A tryptophan on one of the target's helices offers its broad ring to the binder, amid nonpolar side chains and proline-rich loops. The target is an HNH endonuclease signature motif containing protein from Tateyamaria sp., possibly just one domain of it. The binder is an antibody Fv. All structures here, and every gain, loss or tie, come from computation rather than measurement.

Target sequence: MVGKRAPTVERFWEKVEVTDSDSCWNWQASTNGAGYGMLWSPEYGRKILAHRFSFEVANGPLPPNSLVLHSCDNRACVNPNHLRIGTFKDNVADIGRVEARRCATT

Starting design: VH: EVQLQQSGAELVKPGASVKLSCKASGYSRRSITMHWVKQRPGRGLEWIGRIFAVAELPKYNEKFKSKATLTVDKPSSTAYMQLSSLTSEDSAVYYCARTSYYSPYSLVYWGQGTTLTVSS VL: QAVVTQESALTTSPGETVTLTCRSSTGAITTGYLYNWVQEKPDHLFTGLIGGTSNRLPGVPARFSGSLIGNKAALTITGAQTEDEAIYFCALISVFTRVFGGGTKLTVL

Backbone model:
Amino acid sequence: MVGKRAPTVERFWEKVEVTDSDSCWNWQASTNGAGYGMLWSPEYGRKILAHRFSFEVANGPLPPNSLVLHSCDNRACVNPNHLRIGTFKDNVADIGRVEARRCATT
Amino acid sequence: EVQLQQSGAELVKPGASVKLSCKASGYSRRSITMHWVKQRPGRGLEWIGRIFAVAELPKYNEKFKSKATLTVDKPSSTAYMQLSSLTSEDSAVYYCARTSYYSPYSLVYWGQGTTLTVSS
Amino acid sequence: QAVVTQESALTTSPGETVTLTCRSSTGAITTGYLYNWVQEKPDHLFTGLIGGTSNRLPGVPARFSGSLIGNKAALTITGAQTEDEAIYFCALISVFTRVFGGGTKLTVL
Repeated sequence: MVGKRAPTVERFWEKVEVTDSDSCWNWQASTNGAGYGMLWSPEYGRKILAHRFSFEVANGPLPPNSLVLHSCDNRACVNPNHLRIGTFKDNVADIGRVEARRCATT
Repeated sequence: EVQLQQSGAELVKPGASVKLSCKASGYSRRSITMHWVKQRPGRGLEWIGRIFAVAELPKYNEKFKSKATLTVDKPSSTAYMQLSSLTSEDSAVYYCARTSYYSPYSLVYWGQGTTLTVSS
Repeated sequence: QAVVTQESALTTSPGETVTLTCRSSTGAITTGYLYNWVQEKPDHLFTGLIGGTSNRLPGVPARFSGSLIGNKAALTITGAQTEDEAIYFCALISVFTRVFGGGTKLTVL
């Protein structure tokens, strides 16, 4: 072991493109297969969802079985202004809304 | 060293508004969230709300949503709380408290408090 | 509408171990909720002690520890000192709100 690990919060901010408070803040590192930003966390000993971490930093710890959903429909966005708490059921509804928009724009 | 310096005591009349300030020092770039807390004798502590400075994103305790307005001036590292339509129930000591960069859920650093007296 | 309940007062002596407790009306002291402990000394001097239920915050003496005991959050002072005479608040932390307990006045005689 030759160096100390940077804490999760330092790792997070190093990989975020911070812009205006109302604009998307895009994750600048790896994503999972669904397009969500991923971050190795020394404190948790695993990869975590970057947008979930951002939401928790801004709002506090999440209850069990909760998800963090995007209001901007940009899965790589980590701006807490574009994030809300939801459930698995809410996530399915959001997917349907995005697909309905896509179909309606012909 | 993180230090929070709050504005001085205020004596105001009912119905007025007041704007309290809280200047952060030290880790202000790393200060993610500034919280505001009300203390009245015998009433304990009440969480008013917080502002996430980098996003300028306020969130309020529902009880205070129509009473308090939280803002931040990022260049000066100063958070503000405006209290409106003051009544005697608003007489209290008000604290700012912030999270640390490494403890984002905890009110680690506290200001010295600002005493607000609303006299009739 | 969570209510957080603490002992109103406790008395201890220098060198003794004392435990302050904190209970939420929502019942569960489990994952998904966190407790913080804050110390108030005279002249409104507030200092964070414990975050994340059990994590000692920077600069806090090692005699302070946080834990869960049954369905309560606990702040333990192992080897209390006279300067530990203070009011101790716990707070229930969630994404939606922070609720403080009424505070425990600790007297060290």

Binder residues carry VH or VL and are numbered sequentially along each chain; residues without a chain label are the target's. At the start, CDR-H2 lies against that tryptophan, W13, as well as W25 and P80. CDR-H3 reaches E10 and E56, while VL meets the loop around P61. Each mutant is made from, and compared with, the best design so far.

What happens with VH R30Y in CDR-H1 and VH V54I in CDR-H2?

Prediction: The pair is expected to hurt. Beforehand, VH R30 only grazes E10, and VH V54 rests on W13 and W25. The mutant cannot be placed reliably on the target, so its contacts offer no explanation. The starting design stays.

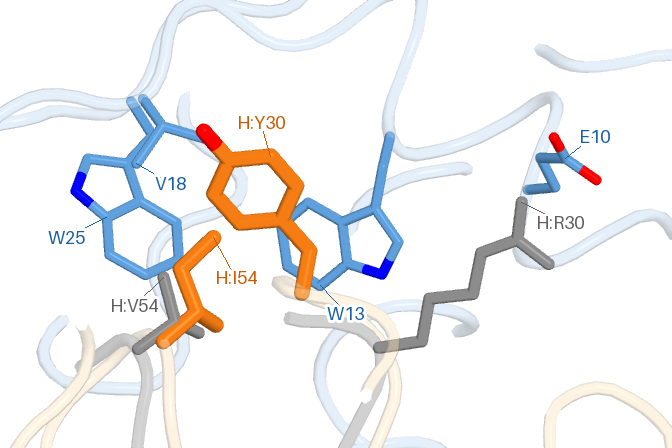
VH V54I and VH R30Y with target E10, W13, V18 and W25; close-ups show old side chains in gray, new ones in orange and target residues in blue. Only one of the repeated predictions is pictured each time, with dashes for its possible hydrogen bonds; the text goes by what most predictions agree on, which may be fewer bonds.

How do VH T99S and VH Y105W, both in CDR-H3, compare?

Prediction: Together they are predicted to improve binding. VH position 99 has no lasting target contact with either side chain. VH W105 keeps the tyrosine's packing against E56, G60 and P61 and adds a hydrogen bond to the E56 backbone. Its larger ring may cover this helix end well, though the edits are not tested separately. Both carry forward.

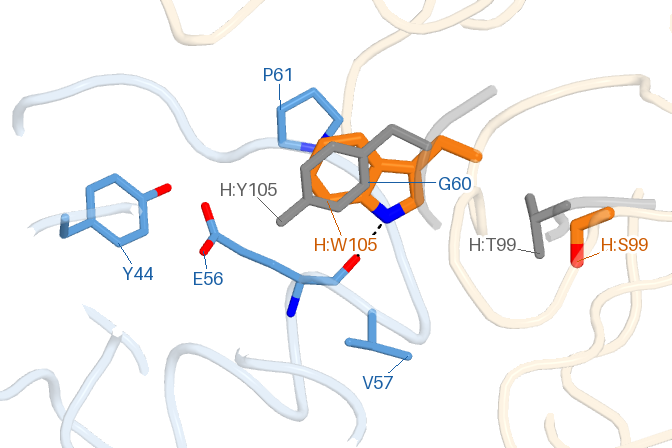
VH Y105W and VH T99S with target Y44, E56, V57, G60 and P61.

What about VH R50L in CDR-H2, VL G32S in CDR-L1 and VL I93S in CDR-L3?

Prediction: A large loss of binding is expected, and the mutant is discarded. VH R50 hydrogen-bonds to N59 and the A58 backbone, which a leucine side chain cannot do, while the original VL residues only brush the P61 loop. The arginine is thus the likeliest suspect, but no dependable model of the complex is available to check this.

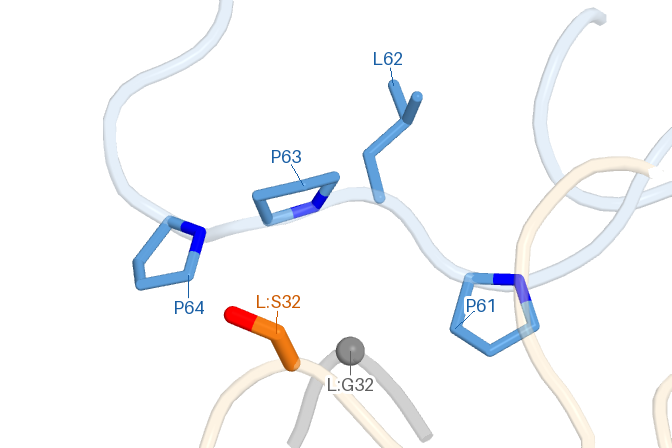
VL G32S with target P61, L62, P63 and P64.

How does CDR-H1 respond to VH R30K and VH T33N?

Prediction: These edits are expected to help, and both are kept. In the best design so far, VH R30 lies against W13 and V18 and hydrogen-bonds to the W13 backbone; lysine retains only the packing. VH T33 hardly reaches V57, whereas asparagine hydrogen-bonds to its backbone. That amide plausibly suits an exposed carbonyl near the helix end, and may offset the lost bond. Elsewhere, VL V95 trades its F55 contact and backbone bond to P61 for packing on G60 and P61.

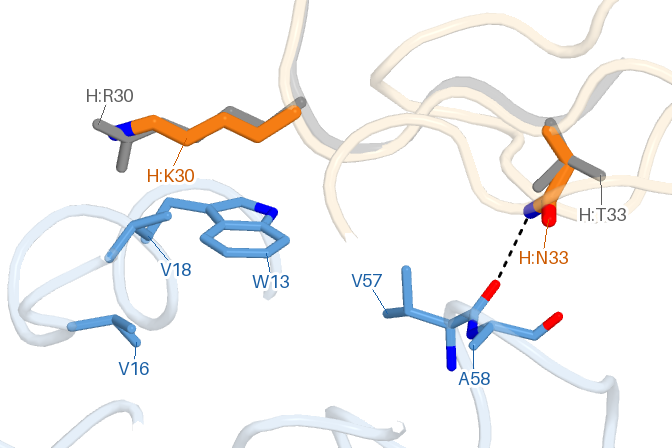
VH R30K and VH T33N with target W13, V16, V18, V57 and A58.

What follows from VH F52H in CDR-H2 with VL S94T in CDR-L3?

Prediction: The combination is predicted to impair binding severely and is dropped. VH F52 sits among W13, V57, A58 and P80. Histidine loses V57, and VH S31 and VH Y101 lose interactions with W13. VL position 94 remains marginal, so the smaller, more polar ring in a nonpolar patch is the likelier cause.

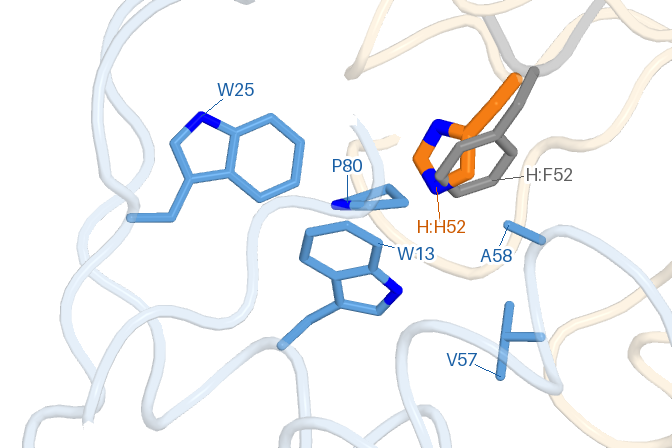
VH F52H with target W13, W25, V57, A58 and P80.

Where do VH V54L, VL G32N and the CDR-L3 edit VL R98D lead?

Prediction: Binding is predicted to improve. VH L54 keeps valine's contacts with W13 and W25 and extends to V18, which VH K30 releases. VL N32 settles against L62 and P63, which glycine only skims. VL position 98 has no steady contact before or after, and VH R50 shifts its N59 hydrogen bond to that residue's backbone. Fuller packing in both chains may explain the gain. All three edits join the best design so far.

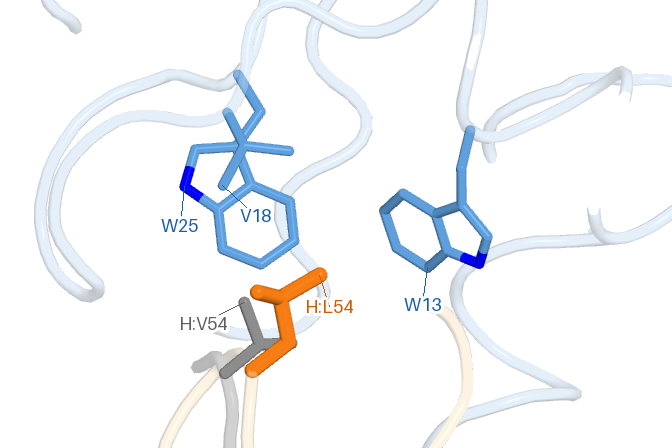
VH V54L with target W13, V18 and W25.

What is the effect of VH K30Y plus VH L54W?

Prediction: This mutant is expected to hurt binding and is set aside. VH Y30 packs against W13, where the lysine now has no stable contact, and VH W54 meets the same W13, V18 and W25 as leucine. The contacts do not explain the decline; two bulky rings beside W13 may simply fit awkwardly.

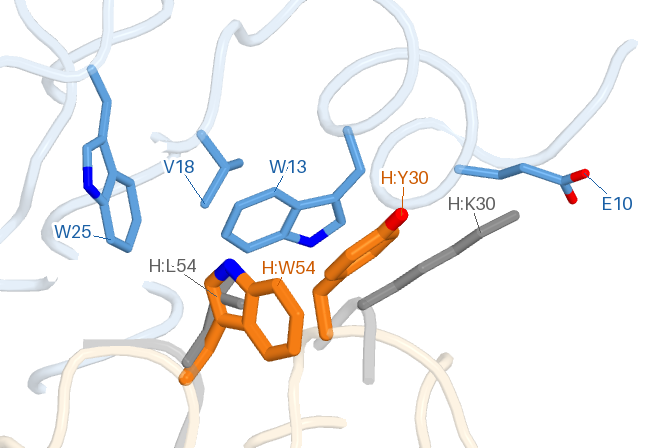
VH L54W and VH K30Y with target E10, W13, V18 and W25.

And VH F52Y together with VL T31N in CDR-L1?

Prediction: They are predicted to impair binding, so neither is kept. Tyrosine holds on to V57, A58 and P80 but loses W13, while VL position 31 stays at the fringe near P61. The added hydroxyl may push the ring out of the position that phenylalanine occupies.

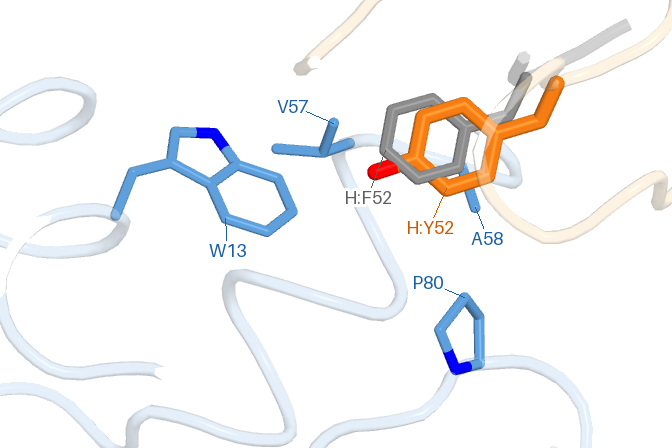
VH F52Y with target W13, V57, A58 and P80.

How does a mutant with VH F52G, VH L57R and VH Y101F fare?

Prediction: It is expected to hurt greatly and goes no further. Glycine gives up all the packing of VH F52. VH R57 contacts N81 in place of leucine's P80, and neighbouring VH A55 loses W25 and P80. In CDR-H3, VH F101 keeps E10 and adds W13. That gain apparently cannot make up for the loosening of CDR-H2.

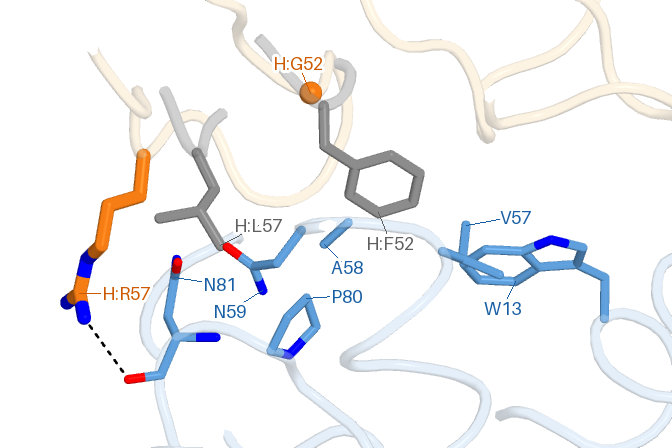
VH L57R and VH F52G with target W13, V57, A58, N59, P80 and N81.

What do VL N32G, VL I93V and VL F96Y do?

Prediction: Predicted binding is essentially unchanged, and the best design so far stands. Glycine replaces packing against L62 and P63 with a backbone hydrogen bond to L62. VL position 93 still just brushes P61, VL Y96 largely loses phenylalanine's contact with P63, and VL V95 loses its backbone bond to P61. This edge seems to allow alternative arrangements, although opposing effects could be cancelling.

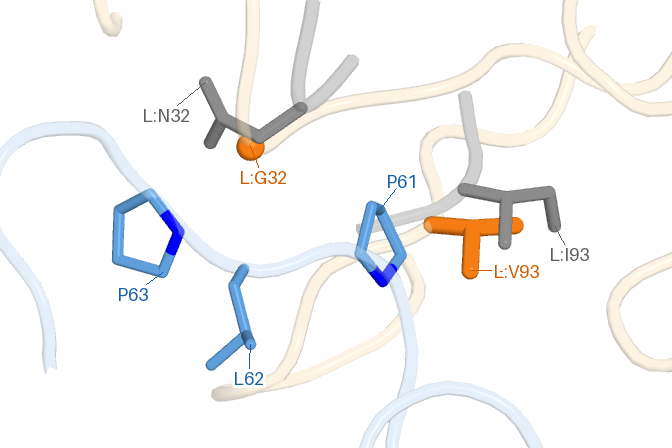
VL N32G and VL I93V with target P61, L62 and P63.

What results from VH L54G, VL S94D and VL V95L?

Prediction: The set is predicted to impair binding sharply and is not adopted. Glycine leaves W13 and V18 and scarcely reaches W25. VL V95 nestles among F55, N59, G60, P61 and L62, again with its backbone bond to P61; leucine keeps only N59. VL D94, like the serine, is peripheral. Packing is lost in two separate patches, and either loss could be responsible.

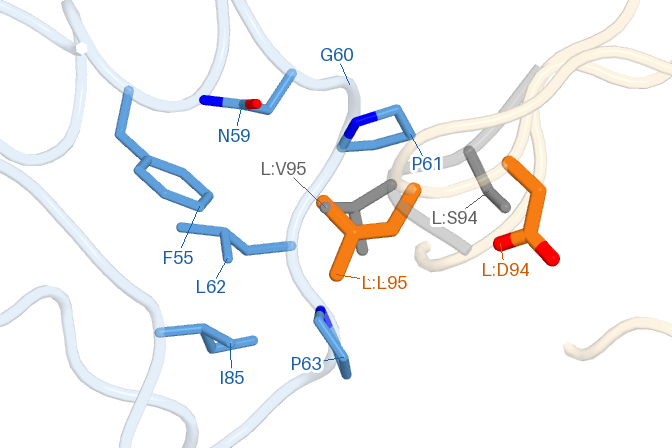
VL V95L and VL S94D with target F55, N59, G60, P61, L62, P63 and I85.

What if VH L54V, VH Y102E and VH W105Y are combined?

Prediction: These are expected to hurt, so the earlier residues remain. Valine no longer reaches V18, and VH E102 gives up tyrosine's packing on P7 for glancing contact with G3 and K4. VH Y105 reproduces the tryptophan's contacts, including the E56 backbone bond, which is therefore not unique to tryptophan. Lost nonpolar packing is a plausible explanation.

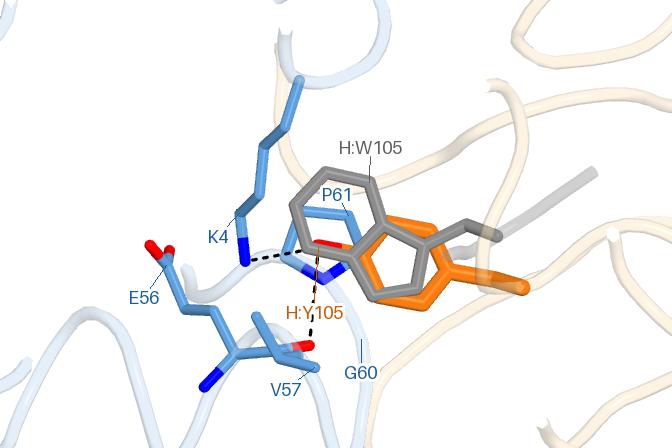
VH W105Y with target K4, E56, V57, G60 and P61.

How do VH R50G and VH L54Y affect the design?

Prediction: A steep drop in binding is predicted, and both are rejected. Glycine removes the side chain that bonds to the N59 backbone, and tyrosine replaces the leucine lying on W13, V18 and W25. As with VH R50L, the mutant's position on the target is uncertain. This hints that the arginine anchors the binder, though it is never changed alone.

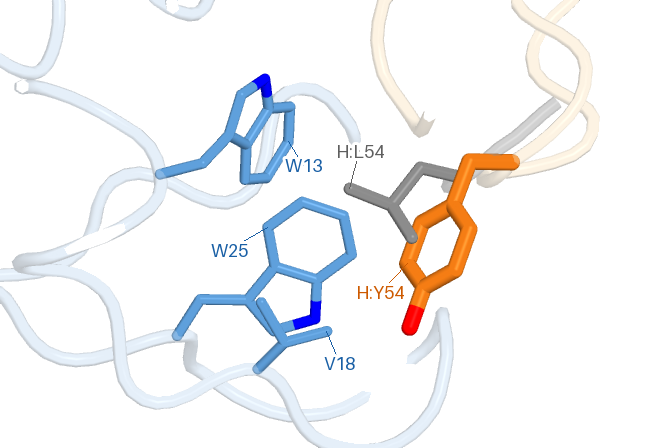
VH L54Y with target W13, V18 and W25.

What comes of VH F52E with VL T31V?

Prediction: The pair is expected to hurt badly and is left behind. Of phenylalanine's partners, glutamate retains only A58. VL V31 loses threonine's faint contact with P61 and P64, and VL N32 and VL V95 also lose interactions with that loop. Placing a charge in the nonpolar patch around VH position 52 is probably costly.

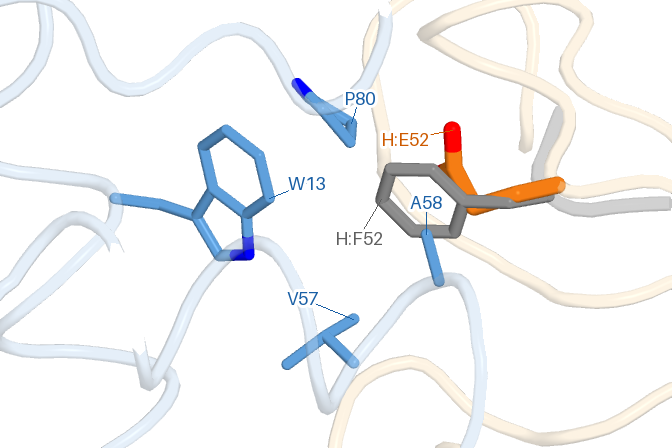
VH F52E with target W13, V57, A58 and P80.

What is the outcome of VH L54F and VH Y101I?

Prediction: The two are predicted to impair binding strongly, and neither is retained. Phenylalanine touches W13, V18 and W25 just as leucine does, while isoleucine only skims V9 and E10, giving up tyrosine's packing on E10. The cost may come from losing the ring at VH position 101, or from a poorer fit at VH position 54 that the contacts do not reveal.

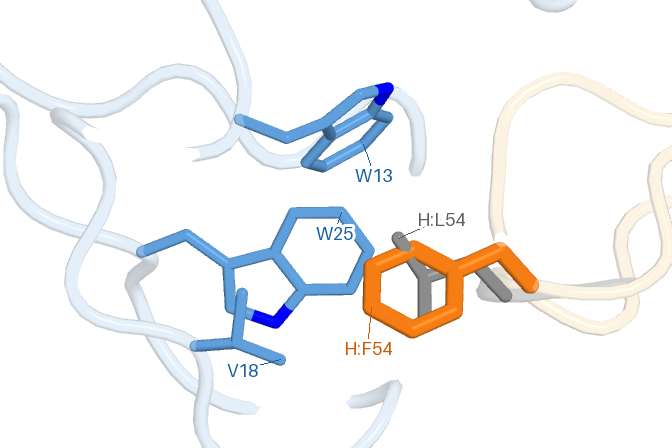
VH L54F with target W13, V18 and W25.

The best design overall carries VH R30K, T33N, V54L, T99S and Y105W, plus VL G32N and R98D. It is predicted to bind far better than the start, and its interface is modelled with confidence.

Final design: VH: EVQLQQSGAELVKPGASVKLSCKASGYSRKSINMHWVKQRPGRGLEWIGRIFALAELPKYNEKFKSKATLTVDKPSSTAYMQLSSLTSEDSAVYYCARSSYYSPWSLVYWGQGTTLTVSS VL: QAVVTQESALTTSPGETVTLTCRSSTGAITTNYLYNWVQEKPDHLFTGLIGGTSNRLPGVPARFSGSLIGNKAALTITGAQTEDEAIYFCALISVFTDVFGGGTKLTVL

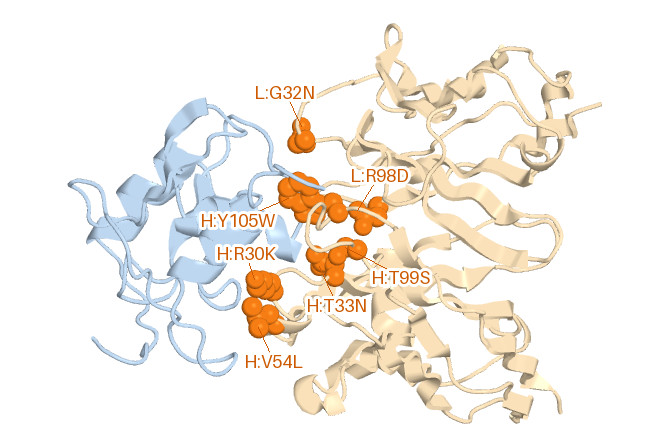
The whole final complex, with the target pale blue, the binder pale orange and side chains that differ from the start as orange spheres.

What does this target want from a binder? Every mutant combines edits, so its preferences at single positions are inferences. The predictions favor a nonpolar core in CDR-H2: phenylalanine at VH position 52 among W13, V57, A58 and P80, and leucine at VH position 54 across W13, V18 and W25. Around this core they favor hydrogen bonds to the target's backbone, from VH N33 to V57, VH R50 to N59 and VH W105 to E56. Aromatic rings at VH positions 101 and 102 cover E10 and P7, and compact VL V95 fits the P61 loop, whose edge near VL position 32 appears more forgiving.

The predictions argue against removing VH R50, putting polar groups or glycine at VH position 52, shrinking VH L54 or making it aromatic, and enlarging VL V95. They favor side chains that match each patch in shape, since a bigger residue touching the same partners need not give better predicted binding.